Designing a minibinder against a bacterial nucleoside 2-deoxyribosyltransferase

Target sequence: MTHQRRPRIYLAGPEVFLPDARAIGVEKCRLATEAGFEGAFPLDAQLDLARLPPAEQARRISQANEGLMRSCDALIANLTPFRGVSMDSGTAFEVGFMQALGRPLAGYTNVTPDYAATLDGDRADLEIEDFGLAENLMIEVAIAASGCRVVRRAVAAGAELTDLAAFVECLADIARVLAKK

Starting binder, 66 residues: ESFASLEAEYRAAIRRARDRDELFELFLAVRASAADDEERDLKTRAFLRVYGRLVDEHGDLDGLLR

Predicted complex (target, then binder):
């Protein structure tokens, strides 16, 4: 009766907003299972929200996702730019939430330029922090503190949000970090 | 069940890879070689464990790939 539960990994990223979110979530969870984990993809079709006011829907989704994060042993974040030059803001919140819980973090992006190179230089009145990083320093430093680093891969055009080769590298990083403790 | 023999095999194969693309293709080949889901889970866990150990031995992935 000494069966250890599989470590659970919160799978953060903008994929929840894509037309094929469910299929992508299933594939990420399948890869996580093959790697010896349980994937937790926060697309919760179990919530019956349609009859609630929009503000209540948002509250319920937030509470469900926070509860799910508290149940997870680690997080892998898809940092690929979404709706702009930076990562999905919900994903950034989730990275910070799991960091505060002291849980290991890994992350990846399917675009290769440094974050500073993606910013609009035409706004000369704005400072650009250039640390040679793929994303905002708070995110990169949080992942580095876990003993991981942001995985960057170039992928086929149009596959930036959905290619999972870098995600597999993150699974290997989390496996390495969890094996140490 | 032959976890240790798989690890020896995968250590040699991963050390031959020249870049991240070759490592990913190797990972896909390992998964494709499995006859069923149980074997695939065994092989995948063994592969990722060896990968992680080699990364540690070389400092990071860049060190592993030279």

The site on this enzyme is mostly helical. Target residues Leu31, Ala35, Ala165, Val168 and Ala172 offer a nonpolar surface, accompanied by acidic Glu34 and Glu169 and basic Arg153, Arg176 and Lys180. The binder meets them with its second and third helices.

All structures and binding changes here are computed, not measured in the lab. Each design modifies the running best, initially the starting binder, and is compared with it.

1. E1M replaces the binder's first residue, a loop glutamate with no lasting target contact. Can this design out-bind the running best? Prediction: Yes, it likely can, and E1M is carried forward. Met1 makes no lasting contact either, so the interface does not explain the gain.

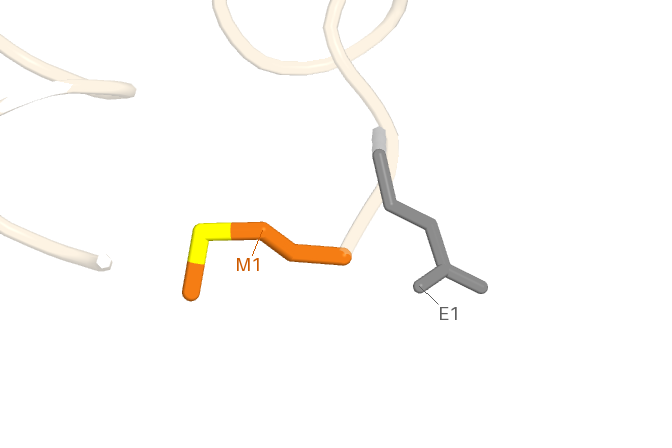
E1M, with the old binder overlaid on the new pose: old side chain gray, new one orange, and target residues, otherwise blue, too distant to draw. Each close-up shows one of several predicted models, with close polar atoms joined by dashes; the discussion ignores those that don't recur across predictions.

2. R20V replaces Arg20 in binder helix 2, which forms a salt bridge with target Glu169 and hydrogen-bonds to the Arg152 backbone, close to like-charged Arg153. What happens to binding? Prediction: It likely goes down sharply, and R20V is dropped. No reliable complex emerges, plausibly because valine can supply neither polar link.

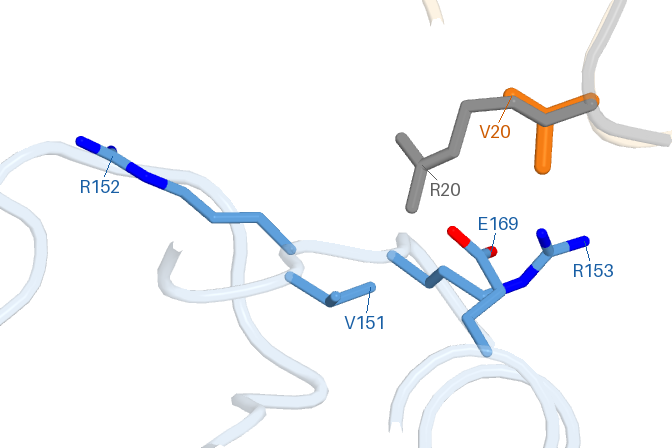
R20V overlaid on the earlier pose, beside target Arg152, Arg153 and Glu169.

3. D56H changes Asp56 in binder helix 3, which forms salt bridges with target Arg176 and Lys180. What outcome do you expect for complex formation? Prediction: It is expected to be strongly disfavoured, so Asp56 stays. The binder's placement becomes uncertain. A mostly neutral histidine probably cannot replace a carboxylate facing these positive charges.

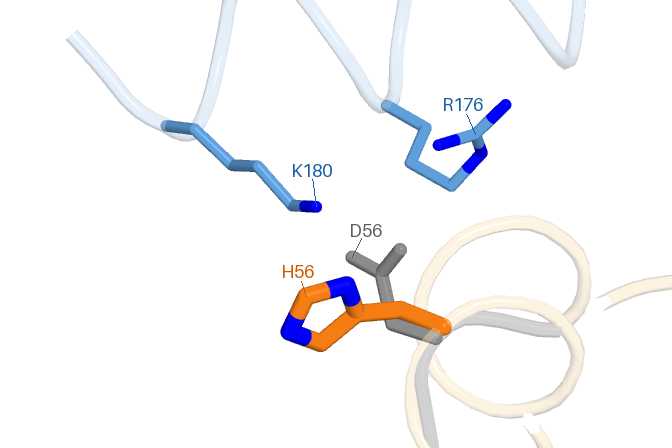
D56H overlaid on the earlier pose, beside target Arg176 and Lys180.

4. R49S/L61A changes binder Arg49, in helix 3 without a stable target contact, and loop residue Leu61, which grazes target Arg149 and Glu169. Would you keep this design or drop it? Prediction: Keep it; modelled binding improves, and both substitutions join the running best. Ala61 still grazes Glu169, while binder Tyr51 gains a hydrogen bond to that residue and binder Asp60 settles against target Arg149. A smaller loop residue may let its neighbours approach, but neither substitution can be credited alone.

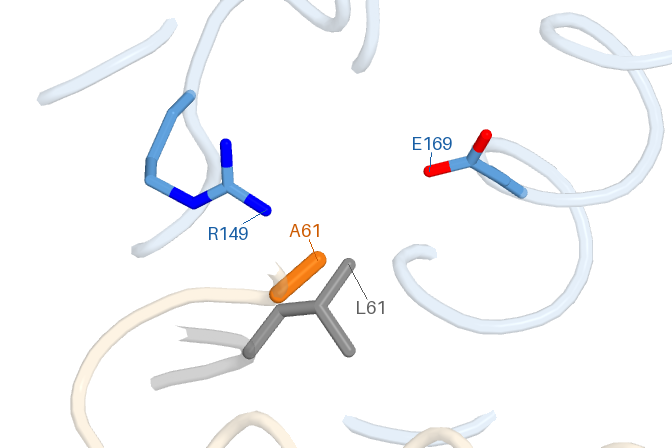
L61A beside target Arg149 and Glu169.

5. E25R reverses the charge of Glu25 in binder helix 2, which has no regular partner on the target. How does it alter the interaction? Prediction: It leaves the computed interaction about the same and is not adopted. Binder Tyr51 now rests against target Glu169, but Arg25 finds no partner, which may explain the tie.

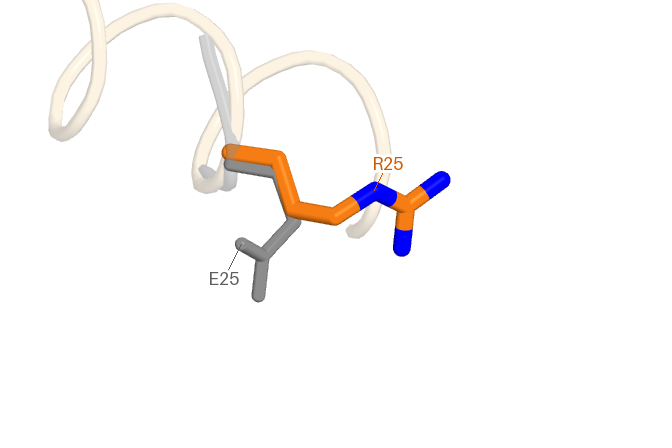
E25R, with no target residue near enough to draw.

6. L48Y replaces Leu48 in binder helix 3, which lies against target Ala35 and Ala172. How would you characterise its effect on binding? Prediction: Very unfavourable: modelled binding suffers greatly, and Leu48 stays. No convincing bound arrangement is found. The alanines probably allow a close approach that leaves no room for a large ring with a polar tip.

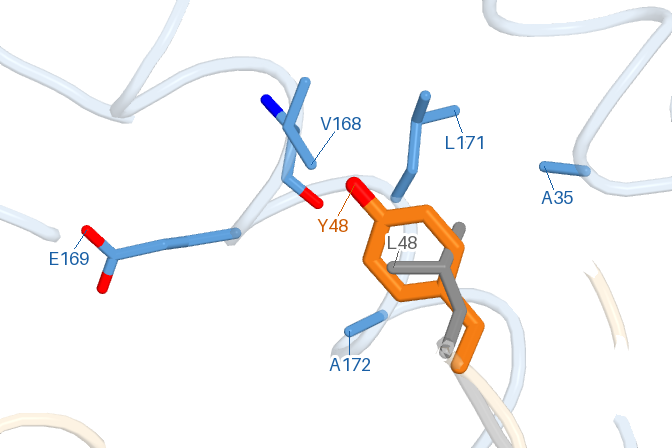
L48Y overlaid on the earlier pose, near target Ala35, Val168 and Ala172.

7. R20Q/Y51R changes binder Arg20, which touches target Arg153 and pairs with Glu169, and Tyr51 in binder helix 3, which hydrogen-bonds to Glu169 and covers target Ala172. Can this design out-bind the running best? Prediction: No, it is expected to fall far short and is discarded. Its binding position is unresolved. Losing the salt bridge, the aromatic packing or both could be responsible.

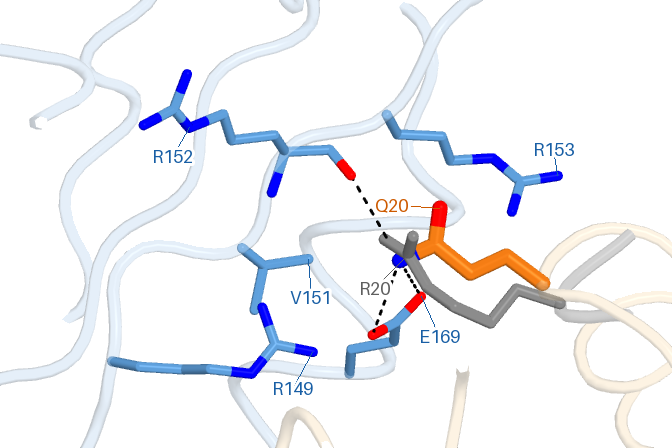
R20Q near target Arg152, Arg153 and Glu169.

8. R20I puts isoleucine in place of binder Arg20, the partner of target Arg153 and Glu169. What happens to binding? Prediction: It likely goes down steeply, so the running best stands. As with valine, no dependable complex appears, suggesting that extra nonpolar bulk cannot replace arginine's reach and charge.

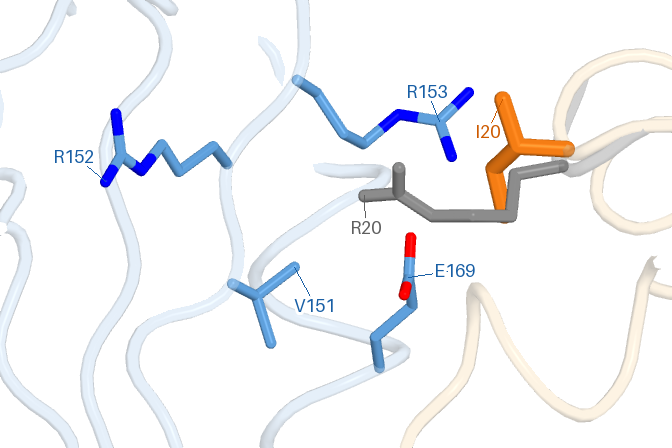
R20I overlaid on the earlier pose, beside target Arg152, Arg153 and Glu169.

9. R40Y replaces Arg40 in binder helix 3, which lies along target Glu34 and forms a salt bridge with it, near target Arg30. What outcome do you expect for complex formation? Prediction: It is computed to be heavily disfavoured, and Arg40 is retained. The binder cannot be placed reliably. Pairing with Glu34 seems to outweigh any repulsion from Arg30, though tyrosine's shape may also fit poorly.

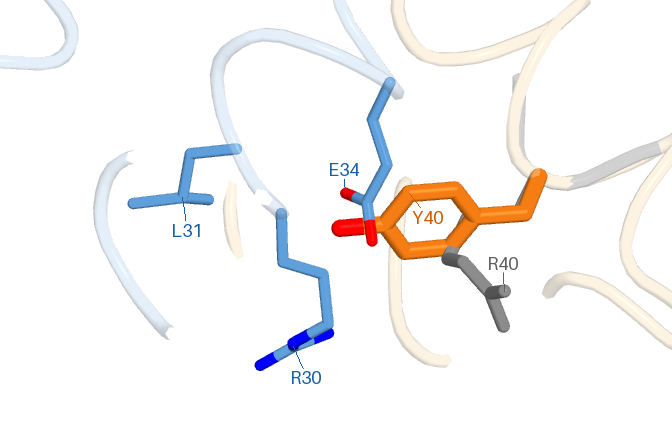
R40Y overlaid on the earlier pose, beside target Arg30, Leu31 and Glu34.

10. F24D/G52S changes Phe24 in binder helix 2, which covers target Ala165 and Val168, and Gly52 in binder helix 3, which brushes target Ala172 and Arg176. Would you keep this design or drop it? Prediction: Drop it; predicted binding suffers badly. No clear docking remains. Putting a charge against a nonpolar patch is the likelier cause, although this design does not separate the substitutions.

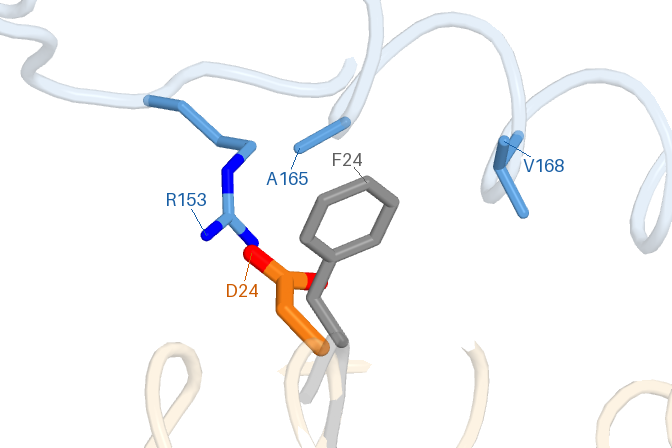
F24D overlaid on the earlier pose, beside target Arg153, Ala165 and Val168.

11. D41A replaces Asp41 in binder helix 3, in slight contact with target Arg6 and Glu34. How does it alter the interaction? Prediction: The modelled interaction is enhanced, making this the running best. Ala41 only skims Glu34, but binder Thr44 gains packing against target Ala35, as does binder Tyr51 against target Glu169. Removing a negative charge near Glu34 may let the helix sit more snugly.

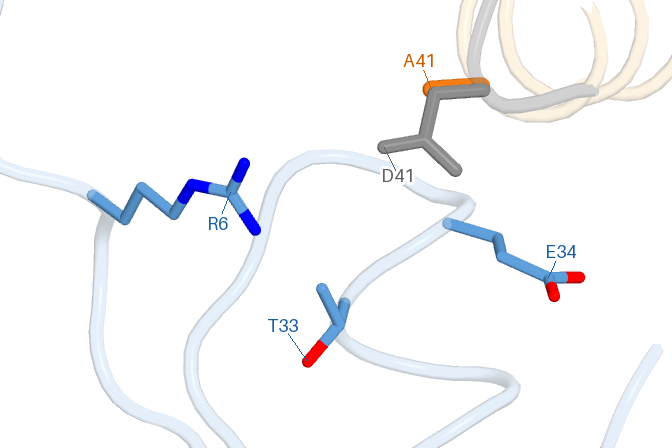
D41A beside target Arg6, Thr33 and Glu34.

12. R20M/F27Y alters binder helix 2 at Arg20, which engages target Arg152, Arg153 and Glu169, and at Phe27, which rests on target Val168. How would you characterise the effect on binding? Prediction: Strongly unfavourable: computed binding suffers, and neither substitution is kept. The complex is poorly defined. Methionine is long but uncharged, and tyrosine adds a hydroxyl near a nonpolar surface; either could account for the loss.

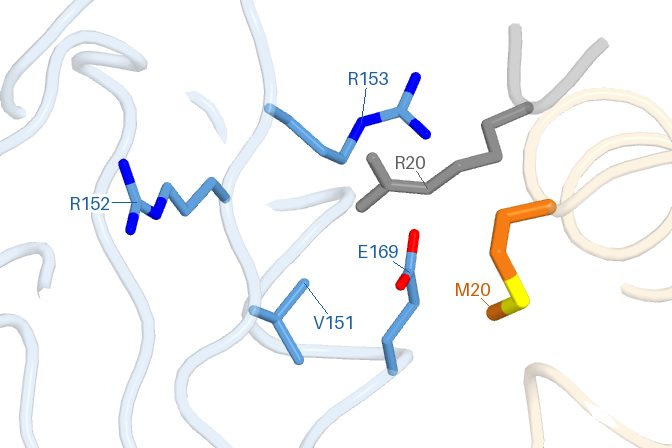
R20M near target Arg152, Arg153 and Glu169.

13. E25R returns, now on a binder carrying D41A, where Glu25 still lacks a lasting target contact. Can it out-bind the running best? Prediction: No, its predicted binding falls short, so Glu25 stays. Arg25 remains unengaged. Binder Arg31 gains a salt bridge to target Glu27 and packing against target Glu34, while binder Thr44 trades contact with target Ala35 for a hydrogen bond to Glu34. These shifts do not readily explain the decline: added contacts need not mean a better design.

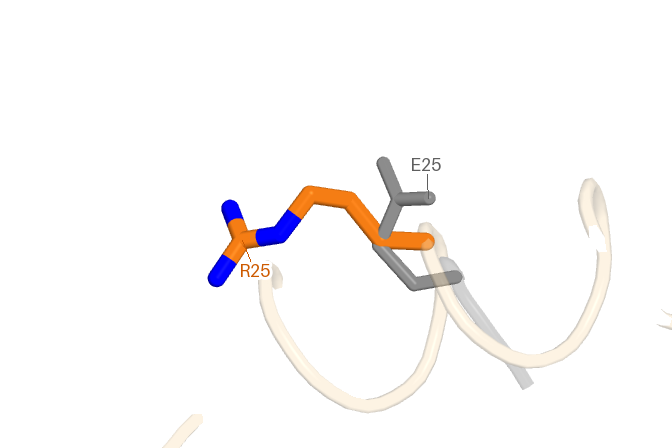
E25R, with no target residue within drawing distance.

14. L48V shortens binder Leu48, which sits against target Ala35 and Ala172. What happens to binding? Prediction: It likely stays put, and the running best keeps leucine. Val48 touches both alanines plus target Leu171. Binder Phe47 meets target Val168, binder Arg31 pairs with target Glu27, and binder Thr44 hydrogen-bonds to target Glu34. Taken with L48Y, this suggests that the position suits a modest aliphatic side chain.

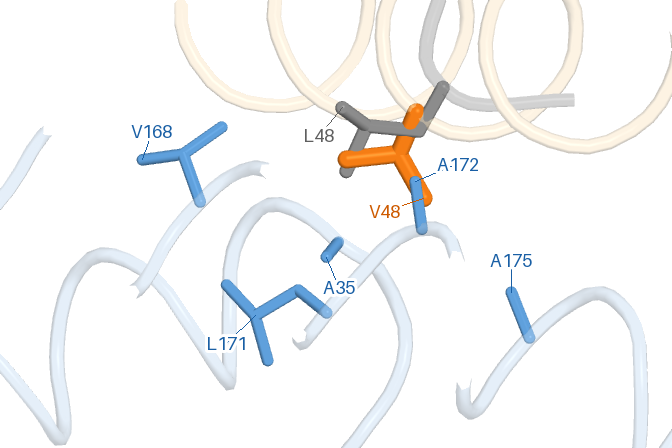
L48V near target Ala35, Leu171 and Ala172.

15. G52S alone adds a small side chain at binder Gly52, which lightly contacts target Ala172 and Arg176. What outcome do you expect for complex formation? Prediction: It is expected to be essentially unaffected, and G52S is not adopted. Ser52 leans on Arg176, while binder Tyr51 loses its packing against target Glu169. Serine's tolerance here points to F24D as the main problem in design 10.

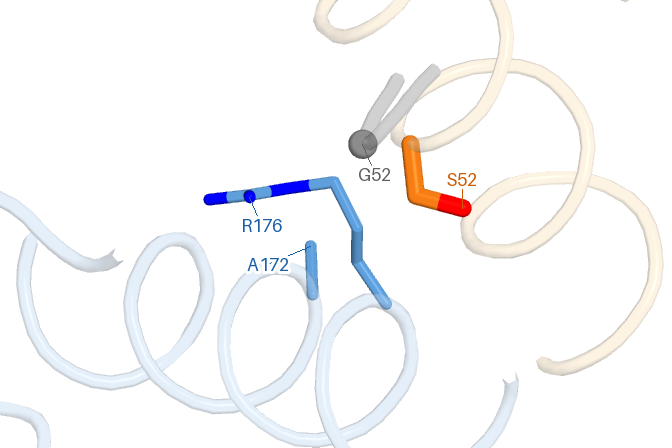
G52S beside target Ala172 and Arg176.

16. G63S replaces Gly63 in the binder's terminal loop, which has no persistent target contact. Would you keep this design or drop it? Prediction: Keep it; computed binding improves, and it becomes the running best. Ser63 has no persistent contact either. Serine might restrain the loop, but the contacts offer no explanation.

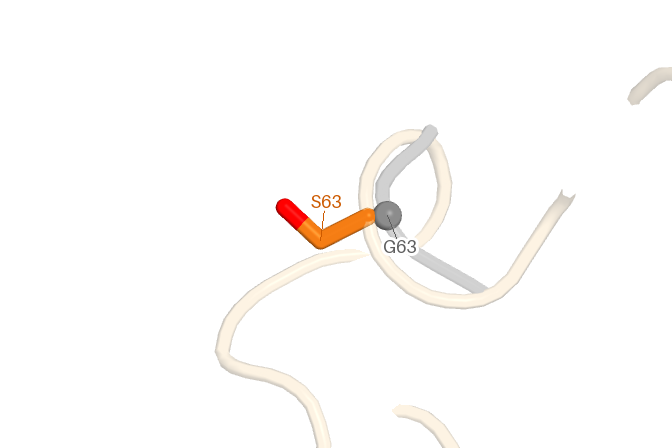
G63S, with no target residue close enough to show.

17. R20V is now made on the updated binder, where Arg20 still engages the target's Arg152 backbone, Arg153 and Glu169. How does it alter the interaction? Prediction: The modelled interaction is greatly diminished, and Arg20 stays. Again no trustworthy complex emerges, suggesting that gains elsewhere cannot cover for this arginine.

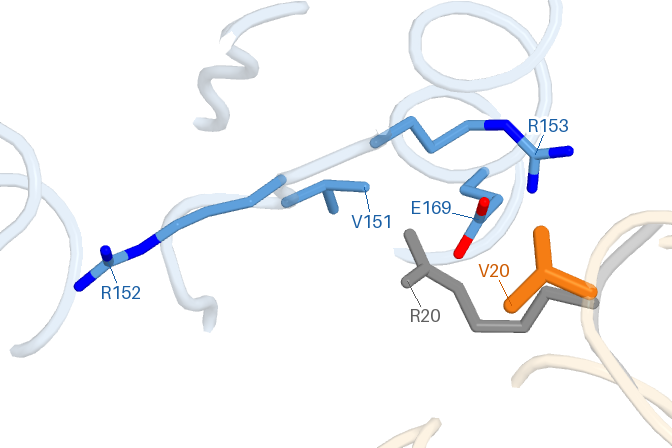
R20V overlaid on the earlier pose, near target Val151, Arg152, Arg153 and Glu169.

The overall best is design 16, E1M/D41A/R49S/L61A/G63S. It has a confidently modelled interface and is predicted to bind far better than the starting binder.

Final sequence: MSFASLEAEYRAAIRRARDRDELFELFLAVRASAADDEERALKTRAFLSVYGRLVDEHGDADSLLR

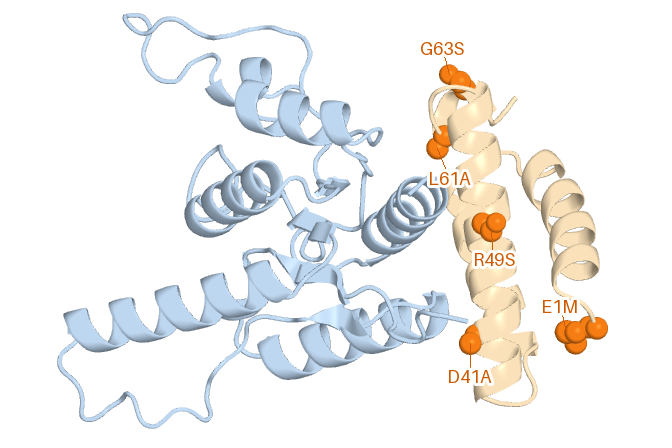
The final complex, with the target pale blue, the binder pale orange and side chains that differ from the start as orange spheres.

For this target, the predictions favour a nonpolar centre flanked by complementary charges. The binder's clearest requirements are Arg20 for target Glu169 and the Arg152 backbone, Arg40 near target Glu34, acidic Asp56 for target Arg176 and Lys180, and leucine or valine at position 48 against target Ala35 and Ala172. Binder Phe24 and Phe27 cover target Val168, and binder Tyr51 spans target Glu169 and Ala172, though these aromatics are tested only in paired substitutions. Binder Asp21 and Arg31 add untested salt bridges to target Arg153 and Glu34, respectively.

The predicted gains come from the interface's margins and beyond, including a small, uncharged residue at binder position 41. The predictions argue against nonpolar replacements for Arg20, removing the charge at 40 or 56, a bulky ring at 48 and, probably, an acid at 24.